# Mutational analysis of an antibody Fv against a *Gynuella sunshinyii* protein

The target is a putative periplasmic or secreted lipoprotein from *Gynuella sunshinyii*, possibly a single domain of it.

Target sequence: MAPDYSNDLSARTVGEVMDDNNIEAQVEEDIVASDPIFKDARIRVISHSGKVLIVGQVPEQRLIPIATQIAQKVRKVTSVHNELTVGPKLSAAIKANDSWQAIKVKSRMFTTDNFPSKNINIIVENGIVYLMGRVSKDIAQRAGQIASEVGGVQKVVLLFEEPSKL

Starting Fv, with heavy and light chains each numbered sequentially: VH: EVQLVESGAEVVKPGASVKMSCKASGYTFSKYIMHWIKQTPGQGLEWIGAIIPEDGLTSYTQKFKVKATLTSDKSSSTAYMQLSSLTSEDSAVYFCARLVSSSVSRSSYWGQGTSVTVSS VL: DIVMTQSPASLTVSLGQRATISCRASKSVQDSGNTNLHWYQQRPGQPPKLLIYLASNLASGVPARFNGSGSGTDFTLNIHPVEEEDAATYYCQHDFYFPVTFGSGTKLEIK

Computed backbone of the complex, before any changes:
């Protein structure tokens, strides 16, 4: 991958993307290693700029805070948003619909003029759309509005950070 | 003007594979969902699946999940569908289409159709 | 899957009369913001052409004699007055939930 010399504070550098990928893998590995019961869970871990989202289903309520505590200890994690619920793993039908909703939301954002869709991660789990990225407050609100207008989308959760920690 | 131009008719034997193409022009190919639809005489329109070329994300009906493979080439603005392990039930006209979306597009555009005939 | 049931499967209508085609979805294809039901016309040997989007809006270049209506699960396409060029098959379609489905089709013949 060629180096990115852009001054776009909203875009992740190659190094940040690699760090996020490593965070996702390490959090997933550490969760599975912590207790055998996690083999009965559906766990999805997404990291953007060190902000971690955990979604899925666990068989017992007690596992939810355990997943957060494990994620918090992983190097370069800055915050953890745990959206796990207690219940059975999603059916194939629900997962297929989640994927379809993600495609529709992505297309809507890609086709919006003057909108930095490349800076926004879209995750759909059990009918809920999660939006992550490093974008301005105005872009975050617009992203939420755009996602909510897609047919069949019932709930949108905004998990953005502003690029100017400056 | 938006146009979708599909590859030509195919006559193939059972068990073979076929790969058809859909060349798009007149819009930003990578940003819009490309759909694939099967039409069998007397049986109407059957949605196979879709691809969003920007990141290659696909969706398939259960019936076509093993049968069909959707790909795209952003540099040539071309979508592809490969059908494998063909049987006579796969004989149909196959359309690529950019369909109406309540949040994206108020128009639809269809290719002219690729006829596939599977005969022994 | 949302099953889209059209009726009738075929009909024959005299020039200048009214054709009425119904489409029933097995689940609602509507939310508070959108009615995700579309109608297509397919003439023999041609790809489908959009007639009506979002239940009731005419697509560009479609004559006003086409009219779509309905909500929730029950939708109607009316053609009045029917012209010779309207001989075609008509399909309803949704993209609200996975998977995208089309109606069973209604063939209109002109006598």
């Amino acid at each position: 991958m060629a180096p990115d010399y852009s001054n776009d504070l909203s875009a992740r550098t190659v190094g940040e993307v690699m760090d996020d990928n490593n965070i996702e893998a390490q959090v997933e590995e550490d969760i599975v290693a912590s207790d055998p019961i996690f083999k009965d869970a559906r766990i999805r871990v997404i990291s953007h700029s060190g902000k971690v989202l955990i979604v899925g289903q666990v068989p017992e309520q007690r596992l939810i805070p355990i997943a957060t505590q494990i994620a918090q200890k992983v190097r370069k994690v800055t915050s953890v948003h745990n959206e796990l619920t207690v219940g059975p793993k999603l059916s194939a039908a629900i997962k297929a619909n989640d994927s379809w909703q993600a495609i529709k939301v992505k297309s809507r954002m890609f086709t919006t003029d003057n909108f930095p869709s490349k800076n926004i991660n879209i995750i759909v789990e059990n009918g809920i759309v999660y939006l992550m990225g490093r974008v301005s407050k105005d872009i975050a609100q617009r992203a939420g509005q755009i996602a909510s207008e897609v047919g069949g989308v019932q709930k949108v959760v905004l998990l953005f950070e502003e690029p100017s920690k400056l | 003007e938006v146009q979708l131009v599909e590859s030509g008719a195919e006559v193939v034997k059972p068990g073979a594979s076929v790969k058809m193409s859909c060349k798009a022009s007149g819009y930003t190919f990578s940003k819009y969902i490309m759909h694939w639809i099967k039409q069998t005489p007397g049986q109407g329109l059957e949605w196979i699946g879709a691809i969003i070329p920007e990141d290659g994300l696909t969706s398939y009906t259960q019936k076509f999940k093993v049968k069909a493979t959707l790909t795209s080439d952003k540099s040539s603005s071309t979508a592809y569908m490969q059908l494998s392990s063909l049987t006579s039930e796969d004989s149909a006209v196959y359309f690529c289409a950019r369909l109406v979306s309540s949040s994206v597009s108020r128009s639809s555009y269809w290719g002219q159709g690729t006829s596939v005939t599977v005969s022994s | 899957d949302i099953v889209m049931t059209q009726s009738p499967a075929s009909l024959t209508v005299s020039l200048g009369q009214r054709a009425t085609i119904s489409c029933r979805a097995s689940k609602s294809v509507q939310d508070s913001g959108n009615t995700n039901l579309h109608w297509y016309q397919q003439r023999p040997g041609q790809p489908p052409k959009l007639l009506i989007y979002l239940a009731s809006n005419l697509a560009s270049g479609v004559p006003a004699r086409f009219n779509g209506s309905g909500s929730g699960t029950d939708f109607t396409l009316n053609i009045h007055p029917v012209e010779e060029e309207d001989a075609a098959t008509y399909y309803c379609q949704h993209d609200f939930y996975f998977p995208v489905t089309f109606g069973s089709g209604t063939k209109l013949e002109i006598k």

All structures and binding effects described here are computational predictions, and none is an experimental measurement.

## 1. Light Asp31Glu and light Tyr97Gly

Light Asp31, in CDR-L1, hydrogen-bonds to the backbone of target Gly152, while light Tyr97, in CDR-L3, only grazes target Asn97, Trp100 and Gln101. Introduced into the starting design, the mutations produce a large predicted loss in binding, and both are discarded.

The longer glutamate gives up the Gly152 bond, and light Asp95 loses its backbone bond to target Trp100. Glycine may also loosen CDR-L3, although the two effects cannot be separated.

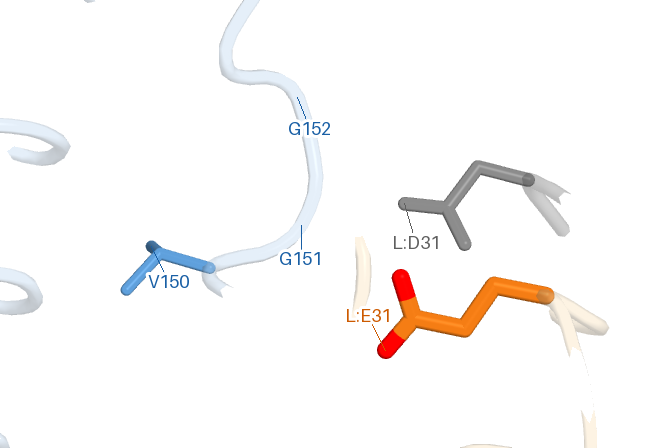
Light Asp31Glu beside target Val150, Gly151 and Gly152, with the old side chain in gray, the new one in orange and target residues in blue. Here and below, any dashes link polar atoms that lie close in one sampled model; the description keeps to bonds found in a majority of the models.

## 2. Heavy Ala50Lys and light Asp31Asn

Heavy Ala50, in CDR-H2, lies at the edge of target Trp100, and light Asp31 again starts from its bond to target Gly152. Together, the mutations sharply reduce predicted binding, so the starting design remains the working design.

No reliable complex emerges, leaving no contacts to interpret. A long, charged lysine may fit poorly in the small space beside the tryptophan.

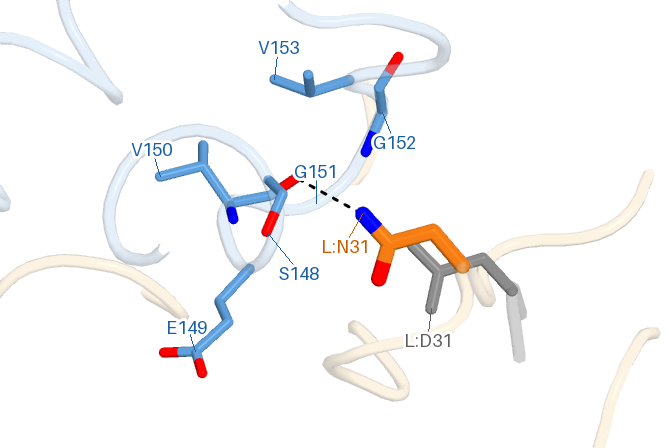
Light Asp31Asn with target residues Ser148 to Val153.

## 3. Heavy Ile52Leu and light Asp95Phe

Heavy Ile52, in CDR-H2, rests against Ile103, Lys106, Ser107 and Phe110 of a target helix. Light Asp95, in CDR-L3, makes backbone hydrogen bonds with target Trp100 and Lys104. When modelled, the pair hurts binding severely and is set aside.

The binding mode is again uncertain. Replacing an acid near a lysine with a bulky aromatic ring is the more drastic change, and thus the likelier cause.

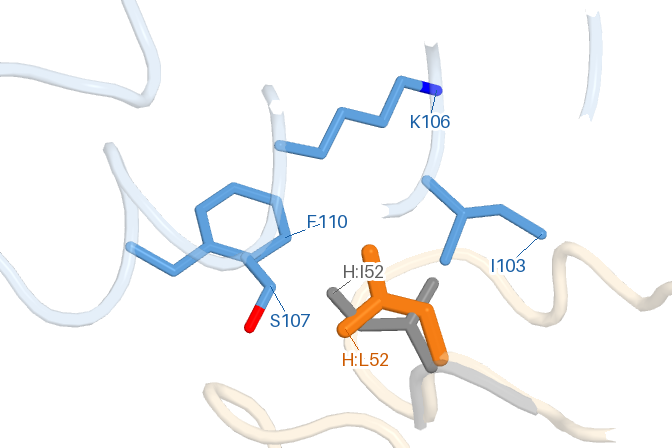
Heavy Ile52Leu, laid onto the earlier design's pose, with target Ile103, Lys106, Ser107 and Phe110.

## 4. Heavy Ile52Tyr and light Phe98Pro

Heavy Ile52 covers the helical patch between target Ile103 and Phe110. Light Phe98, in CDR-L3, lies against target Ala96, Asn97 and Trp100, with a backbone hydrogen bond to Asn97. For predicted binding, the combination is strongly detrimental, and neither mutation is retained.

Tyrosine reaches the same residues as isoleucine, but proline loses both the Ala96 contact and the Asn97 bond, plausibly because it lacks an amide hydrogen and constrains the loop. Heavy Arg106 also comes near target Arg108, a potentially repulsive pairing.

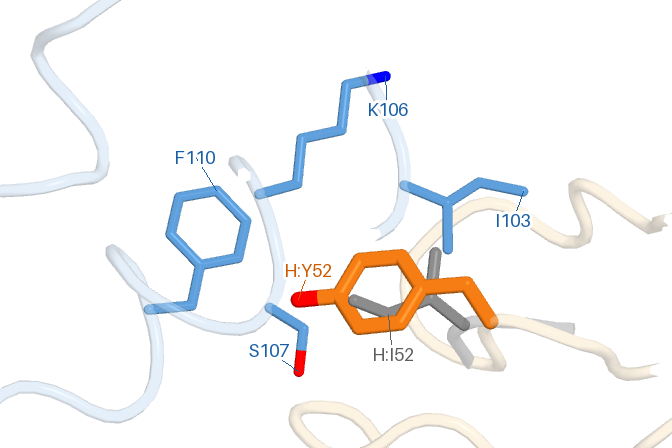
Heavy Ile52Tyr with target Ile103, Lys106, Ser107 and Phe110.

## 5. Heavy Ile52Leu and light Tyr97Glu

Heavy Ile52 sits on the target's Ile103–Phe110 patch, and light Tyr97 brushes the region around target Trp100. This variant is predicted to bind better and becomes the working design.

Leucine keeps target Ile103, Ser107 and Phe110 but releases Lys106, and the glutamate remains peripheral. Heavy Ile33, Ala50 and Ser59 now close around target Trp100, which may outweigh the backbone bonds lost by light Asp95 and Phe96. Since leucine is tolerated here, light Asp95Phe becomes the stronger suspect in variant 3.

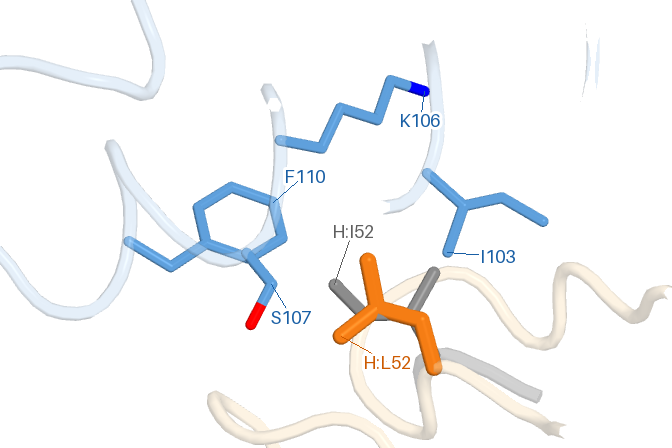
Heavy Ile52Leu with target Ile103, Lys106, Ser107 and Phe110.

## 6. Heavy Ser103Asp and light Val100Pro

Heavy Ser103, in CDR-H3, now only skims target Arg108 and Glu149, while light Val100, in CDR-L3, contacts target Trp100. Introduced into the working design, the mutations produce essentially no net change in predicted binding and are not carried forward.

Aspartate gains a backbone hydrogen bond with target Arg108 and a contact with Thr111, but no salt bridge. Proline preserves the tryptophan contact. The added interactions bring no evident benefit.

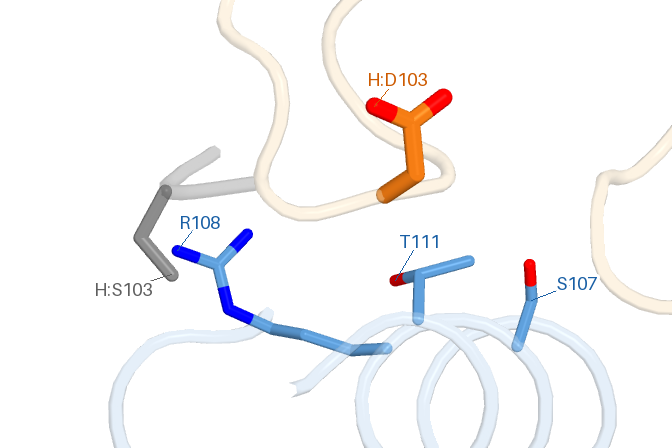
Heavy Ser103Asp with target Ser107, Arg108 and Thr111, the old binder laid onto the new pose.

## 7. Heavy Leu52Ile and light Asp31Ile

Heavy Leu52 touches target Ile103, Ser107 and Phe110, and light Asp31 bonds to the backbone of target Gly152. The computed effect of the pair is to reduce binding, and the working design stands.

The restored heavy Ile52 meets the same residues as leucine, although heavy Leu57 loses target Lys106. Light Ile31 leans against target Gln154, but its side chain cannot form hydrogen bonds, which probably suits the target loop's exposed backbone poorly.

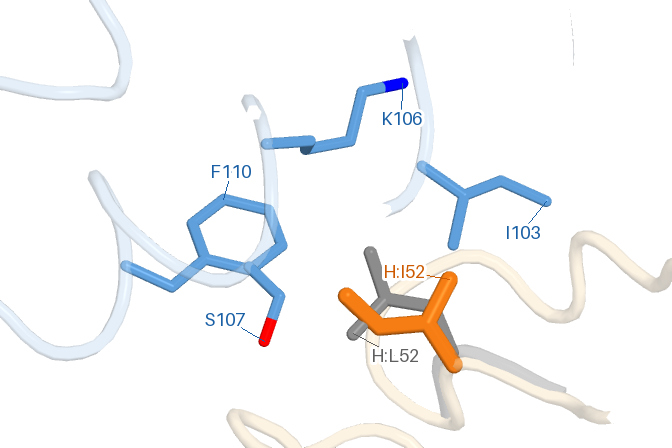
Heavy Leu52Ile with target Ile103, Lys106, Ser107 and Phe110.

## 8. Light Asn36His and light Phe98His

Light Asn36, in CDR-L1, has only marginal contact with target Gly151 and Gly152. Light Phe98 spans target Ala96, Asn97 and Trp100. On evaluation, the mutations help predicted binding, and both enter the working design.

Light His36 settles against target Gly151, where the absence of a side chain may let a flat ring approach closely. Light His98 preserves the phenylalanine's contacts and backbone bond with a smaller, more polar ring. Light Asp95 loses its packing with target Lys104. Either histidine could account for the gain.

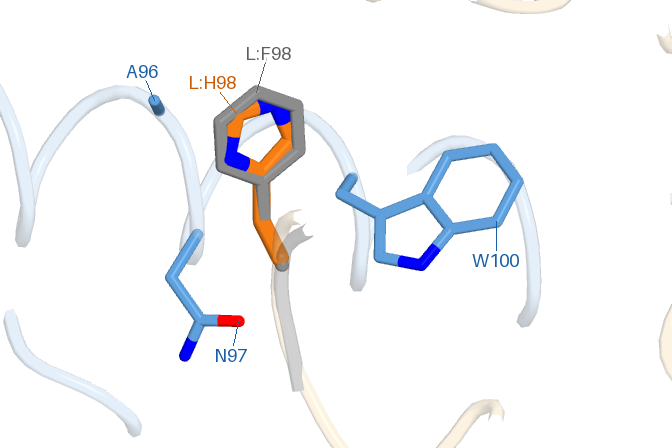
Light Phe98His with target Ala96, Asn97 and Trp100.

## 9. Heavy Asp55Glu and light Asp31Asn

Heavy Asp55, in CDR-H2, forms a salt bridge with target Lys106. Light Asp31 by now only grazes target Val150, Gly151 and Gly152. In terms of predicted binding, the pair is beneficial, and both mutations are adopted.

The longer glutamate keeps the salt bridge and adds packing with target Lys106 and Phe110. Asparagine bonds to the backbone of target Ser148 and Val150, plausibly because its amide can donate hydrogen bonds to carbonyls, as a charged aspartate cannot. Light Asp95 also regains target Lys104. The asparagine's presence here points to heavy Ala50Lys as the problem in variant 2.

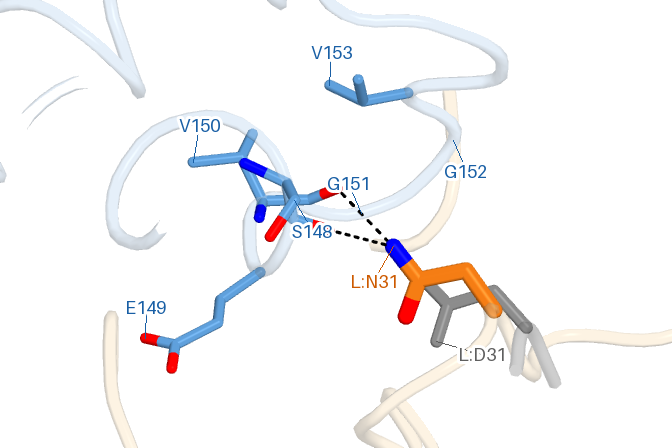
Light Asp31Asn with target residues Ser148 to Val153.

## 10. Heavy Leu52Ala and light His98Arg

Heavy Leu52 lies between target Ile103 and Phe110, and light His98 covers target Ala96, Asn97 and Trp100. This variant is predicted to bind far worse and is dropped.

Alanine scarcely reaches Ile103, and the neighboring heavy Glu55 and Leu57 lose target Phe110 and Lys106, respectively. Arginine retains the backbone bond to target Asn97 but no longer packs against it. Thinner CDR-H2 packing is a likely cause, though arginine may contribute.

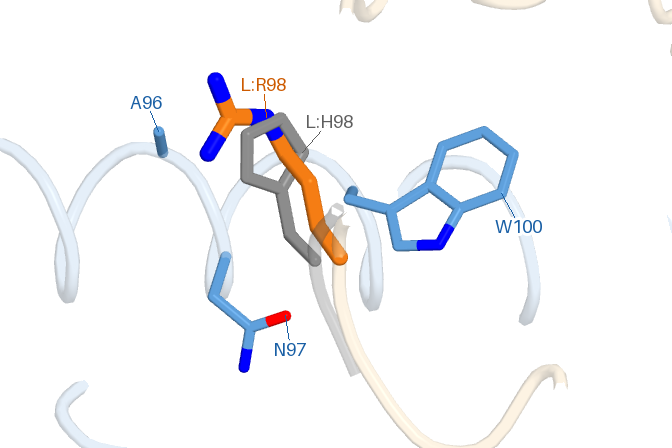
Light His98Arg with target Ala96, Asn97 and Trp100.

## 11. Heavy Leu52Asn and light Phe96Asn

Heavy Leu52 supplies nonpolar contact with the target helix. Light Phe96, in CDR-L3, lies over target Gly151 and Gly152 and shares a backbone hydrogen bond with the latter. Placed in the working design, the mutations produce a large loss in predicted binding and are rejected.

The variant cannot be placed on the target with confidence. Exchanging hydrophobic side chains for small amides may weaken both sites at once.

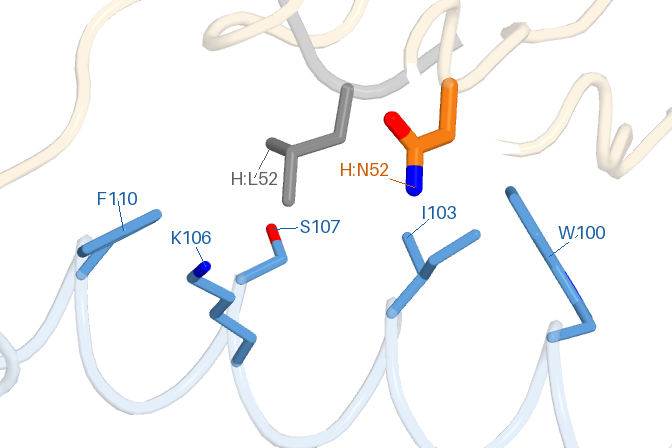
Heavy Leu52Asn with target Trp100, Ile103, Lys106, Ser107 and Phe110.

## 12. Heavy Tyr32Phe and heavy Ser102Ala

Heavy Tyr32, in CDR-H1, contacts target Thr111, and heavy Ser102, in CDR-H3, contacts target Arg108. Removing both hydroxyl groups leaves predicted binding about as it was, and the working design is unchanged.

Phenylalanine maintains the Thr111 contact. Alanine largely withdraws from Arg108, but heavy Val104 takes up contact with it. Neither hydroxyl appears essential.

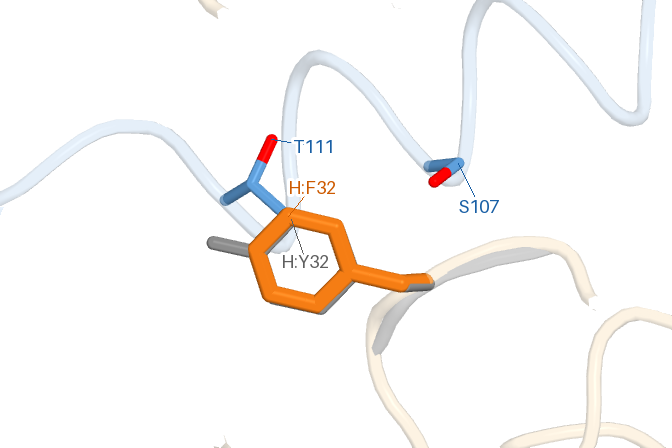
Heavy Tyr32Phe with target Ser107 and Thr111.

## 13. Heavy Leu52Asp and heavy Ser102Phe

Heavy Leu52 rests on target Ile103, Ser107 and Phe110, with heavy Ser102 against target Arg108. In the model, the pair hurts binding greatly, and it is not kept.

Both new side chains make only glancing contact. Heavy Lys31 loses its backbone bond to target Ser107, and heavy Glu55 and Leu57 lose the same packing as in variant 10. This recurrence suggests that a hydrophobic side chain at heavy position 52 supports its neighbors.

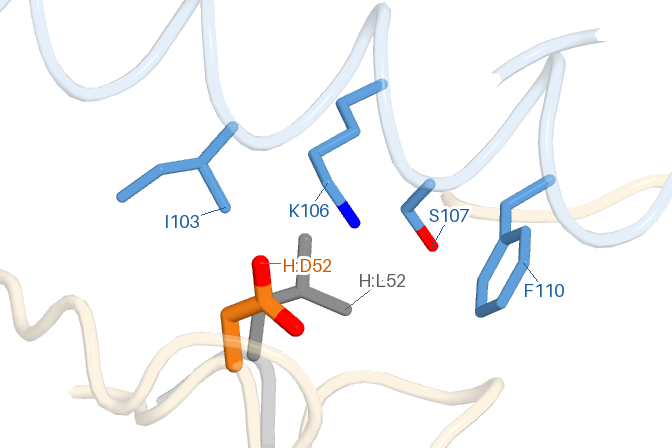
Heavy Leu52Asp with target Ile103, Lys106, Ser107 and Phe110.

## 14. Light Asp95Tyr and light Phe96His

Light Asp95 now packs against and hydrogen-bonds with target Trp100 and Lys104, also forming a salt bridge with the lysine. Light Phe96 covers target Gly151 and Gly152. As far as predicted binding goes, the mutations are detrimental, and both are discarded.

Histidine keeps the glycine contacts and hydrogen-bonds with target Lys104 and Gly152. Tyrosine preserves packing but forfeits all of the aspartate's polar interactions. That loss is the likelier explanation, consistent with the phenylalanine result in variant 3.

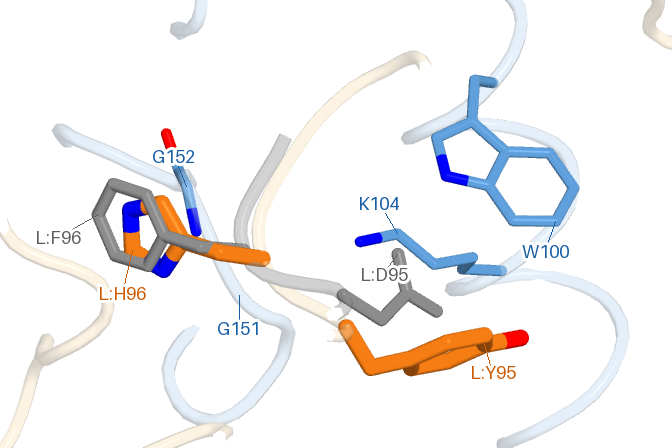
Light Phe96His and Asp95Tyr with target Trp100, Lys104, Gly151 and Gly152.

## 15. Heavy Val104Tyr and light His36Asp

Heavy Val104, in CDR-H3, has no persistent target contact at this stage, while light His36 lies against target Gly151. This variant shows no clear predicted gain or loss and is not adopted.

Tyrosine reaches target Arg108 as heavy Ser102 leaves it. Aspartate retreats from Gly151, and light Asn31 loses its bonds to target Ser148 and Val150. A gain in one loop may offset losses in the other.

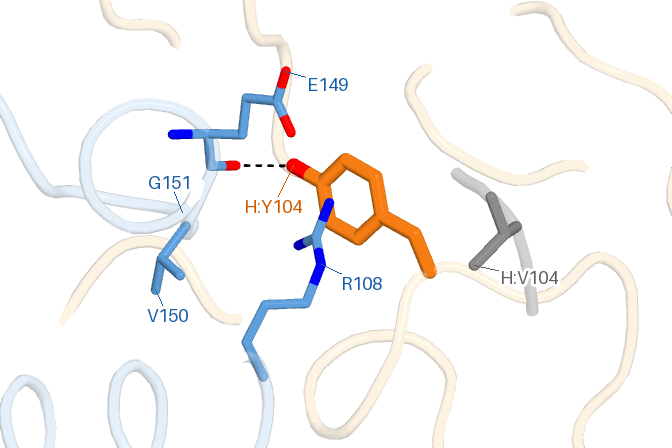
Heavy Val104Tyr with target Arg108, Glu149, Val150 and Gly151.

## The final design and the target's preferences

The best design is variant 9, which carries heavy Ile52Leu and Asp55Glu with light Asp31Asn, Asn36His, Tyr97Glu and Phe98His. It is predicted to bind far better than the starting Fv, through a confidently modelled interface.

Final sequence: VH: EVQLVESGAEVVKPGASVKMSCKASGYTFSKYIMHWIKQTPGQGLEWIGAILPEEGLTSYTQKFKVKATLTSDKSSSTAYMQLSSLTSEDSAVYFCARLVSSSVSRSSYWGQGTSVTVSS VL: DIVMTQSPASLTVSLGQRATISCRASKSVQNSGNTHLHWYQQRPGQPPKLLIYLASNLASGVPARFNGSGSGTDFTLNIHPVEEEDAATYYCQHDFEHPVTFGSGTKLEIK

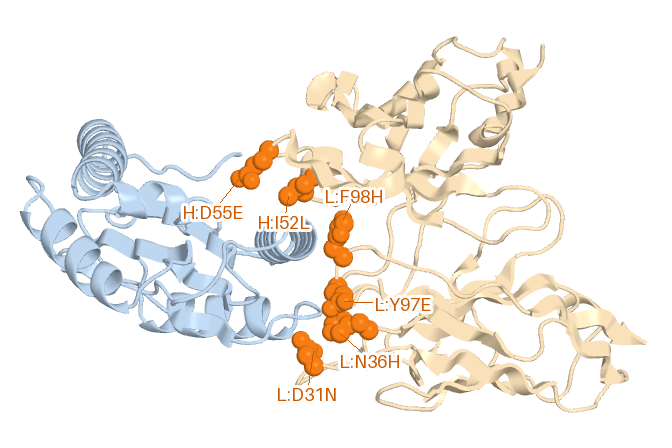
The final complex, with the target in pale blue, the binder in pale orange and side chains that differ from the start as orange spheres.

Because every variant pairs mutations, the preferences at individual positions are inferences. The predictions favor close enclosure of target Trp100 by heavy Ile33, His35, Trp47, Ala50 and Ser59 and light Asp95, His98 and Val100. Along the same helix, they favor a medium-sized aliphatic residue, such as leucine, at heavy position 52 against target Ile103 and Phe110. Acids suit the flanking lysines, with heavy Glu55 facing target Lys106 and light Asp95 facing target Lys104.

Around the target's glycine-containing loop, the predictions favor a hydrogen-bond donor at light position 31 and flat rings at light 96 and, less certainly, light 36. A ring at light 98 suits target Ala96 and Asn97. The CDR-H3 changes near target Arg108 yield no net gain.

The predictions disfavor small or polar residues at heavy position 52, lysine at heavy 50, aromatic replacements for light Asp95, and glutamate or isoleucine at light 31. Glycine at light 97, and proline or arginine at light 98, also warrant caution.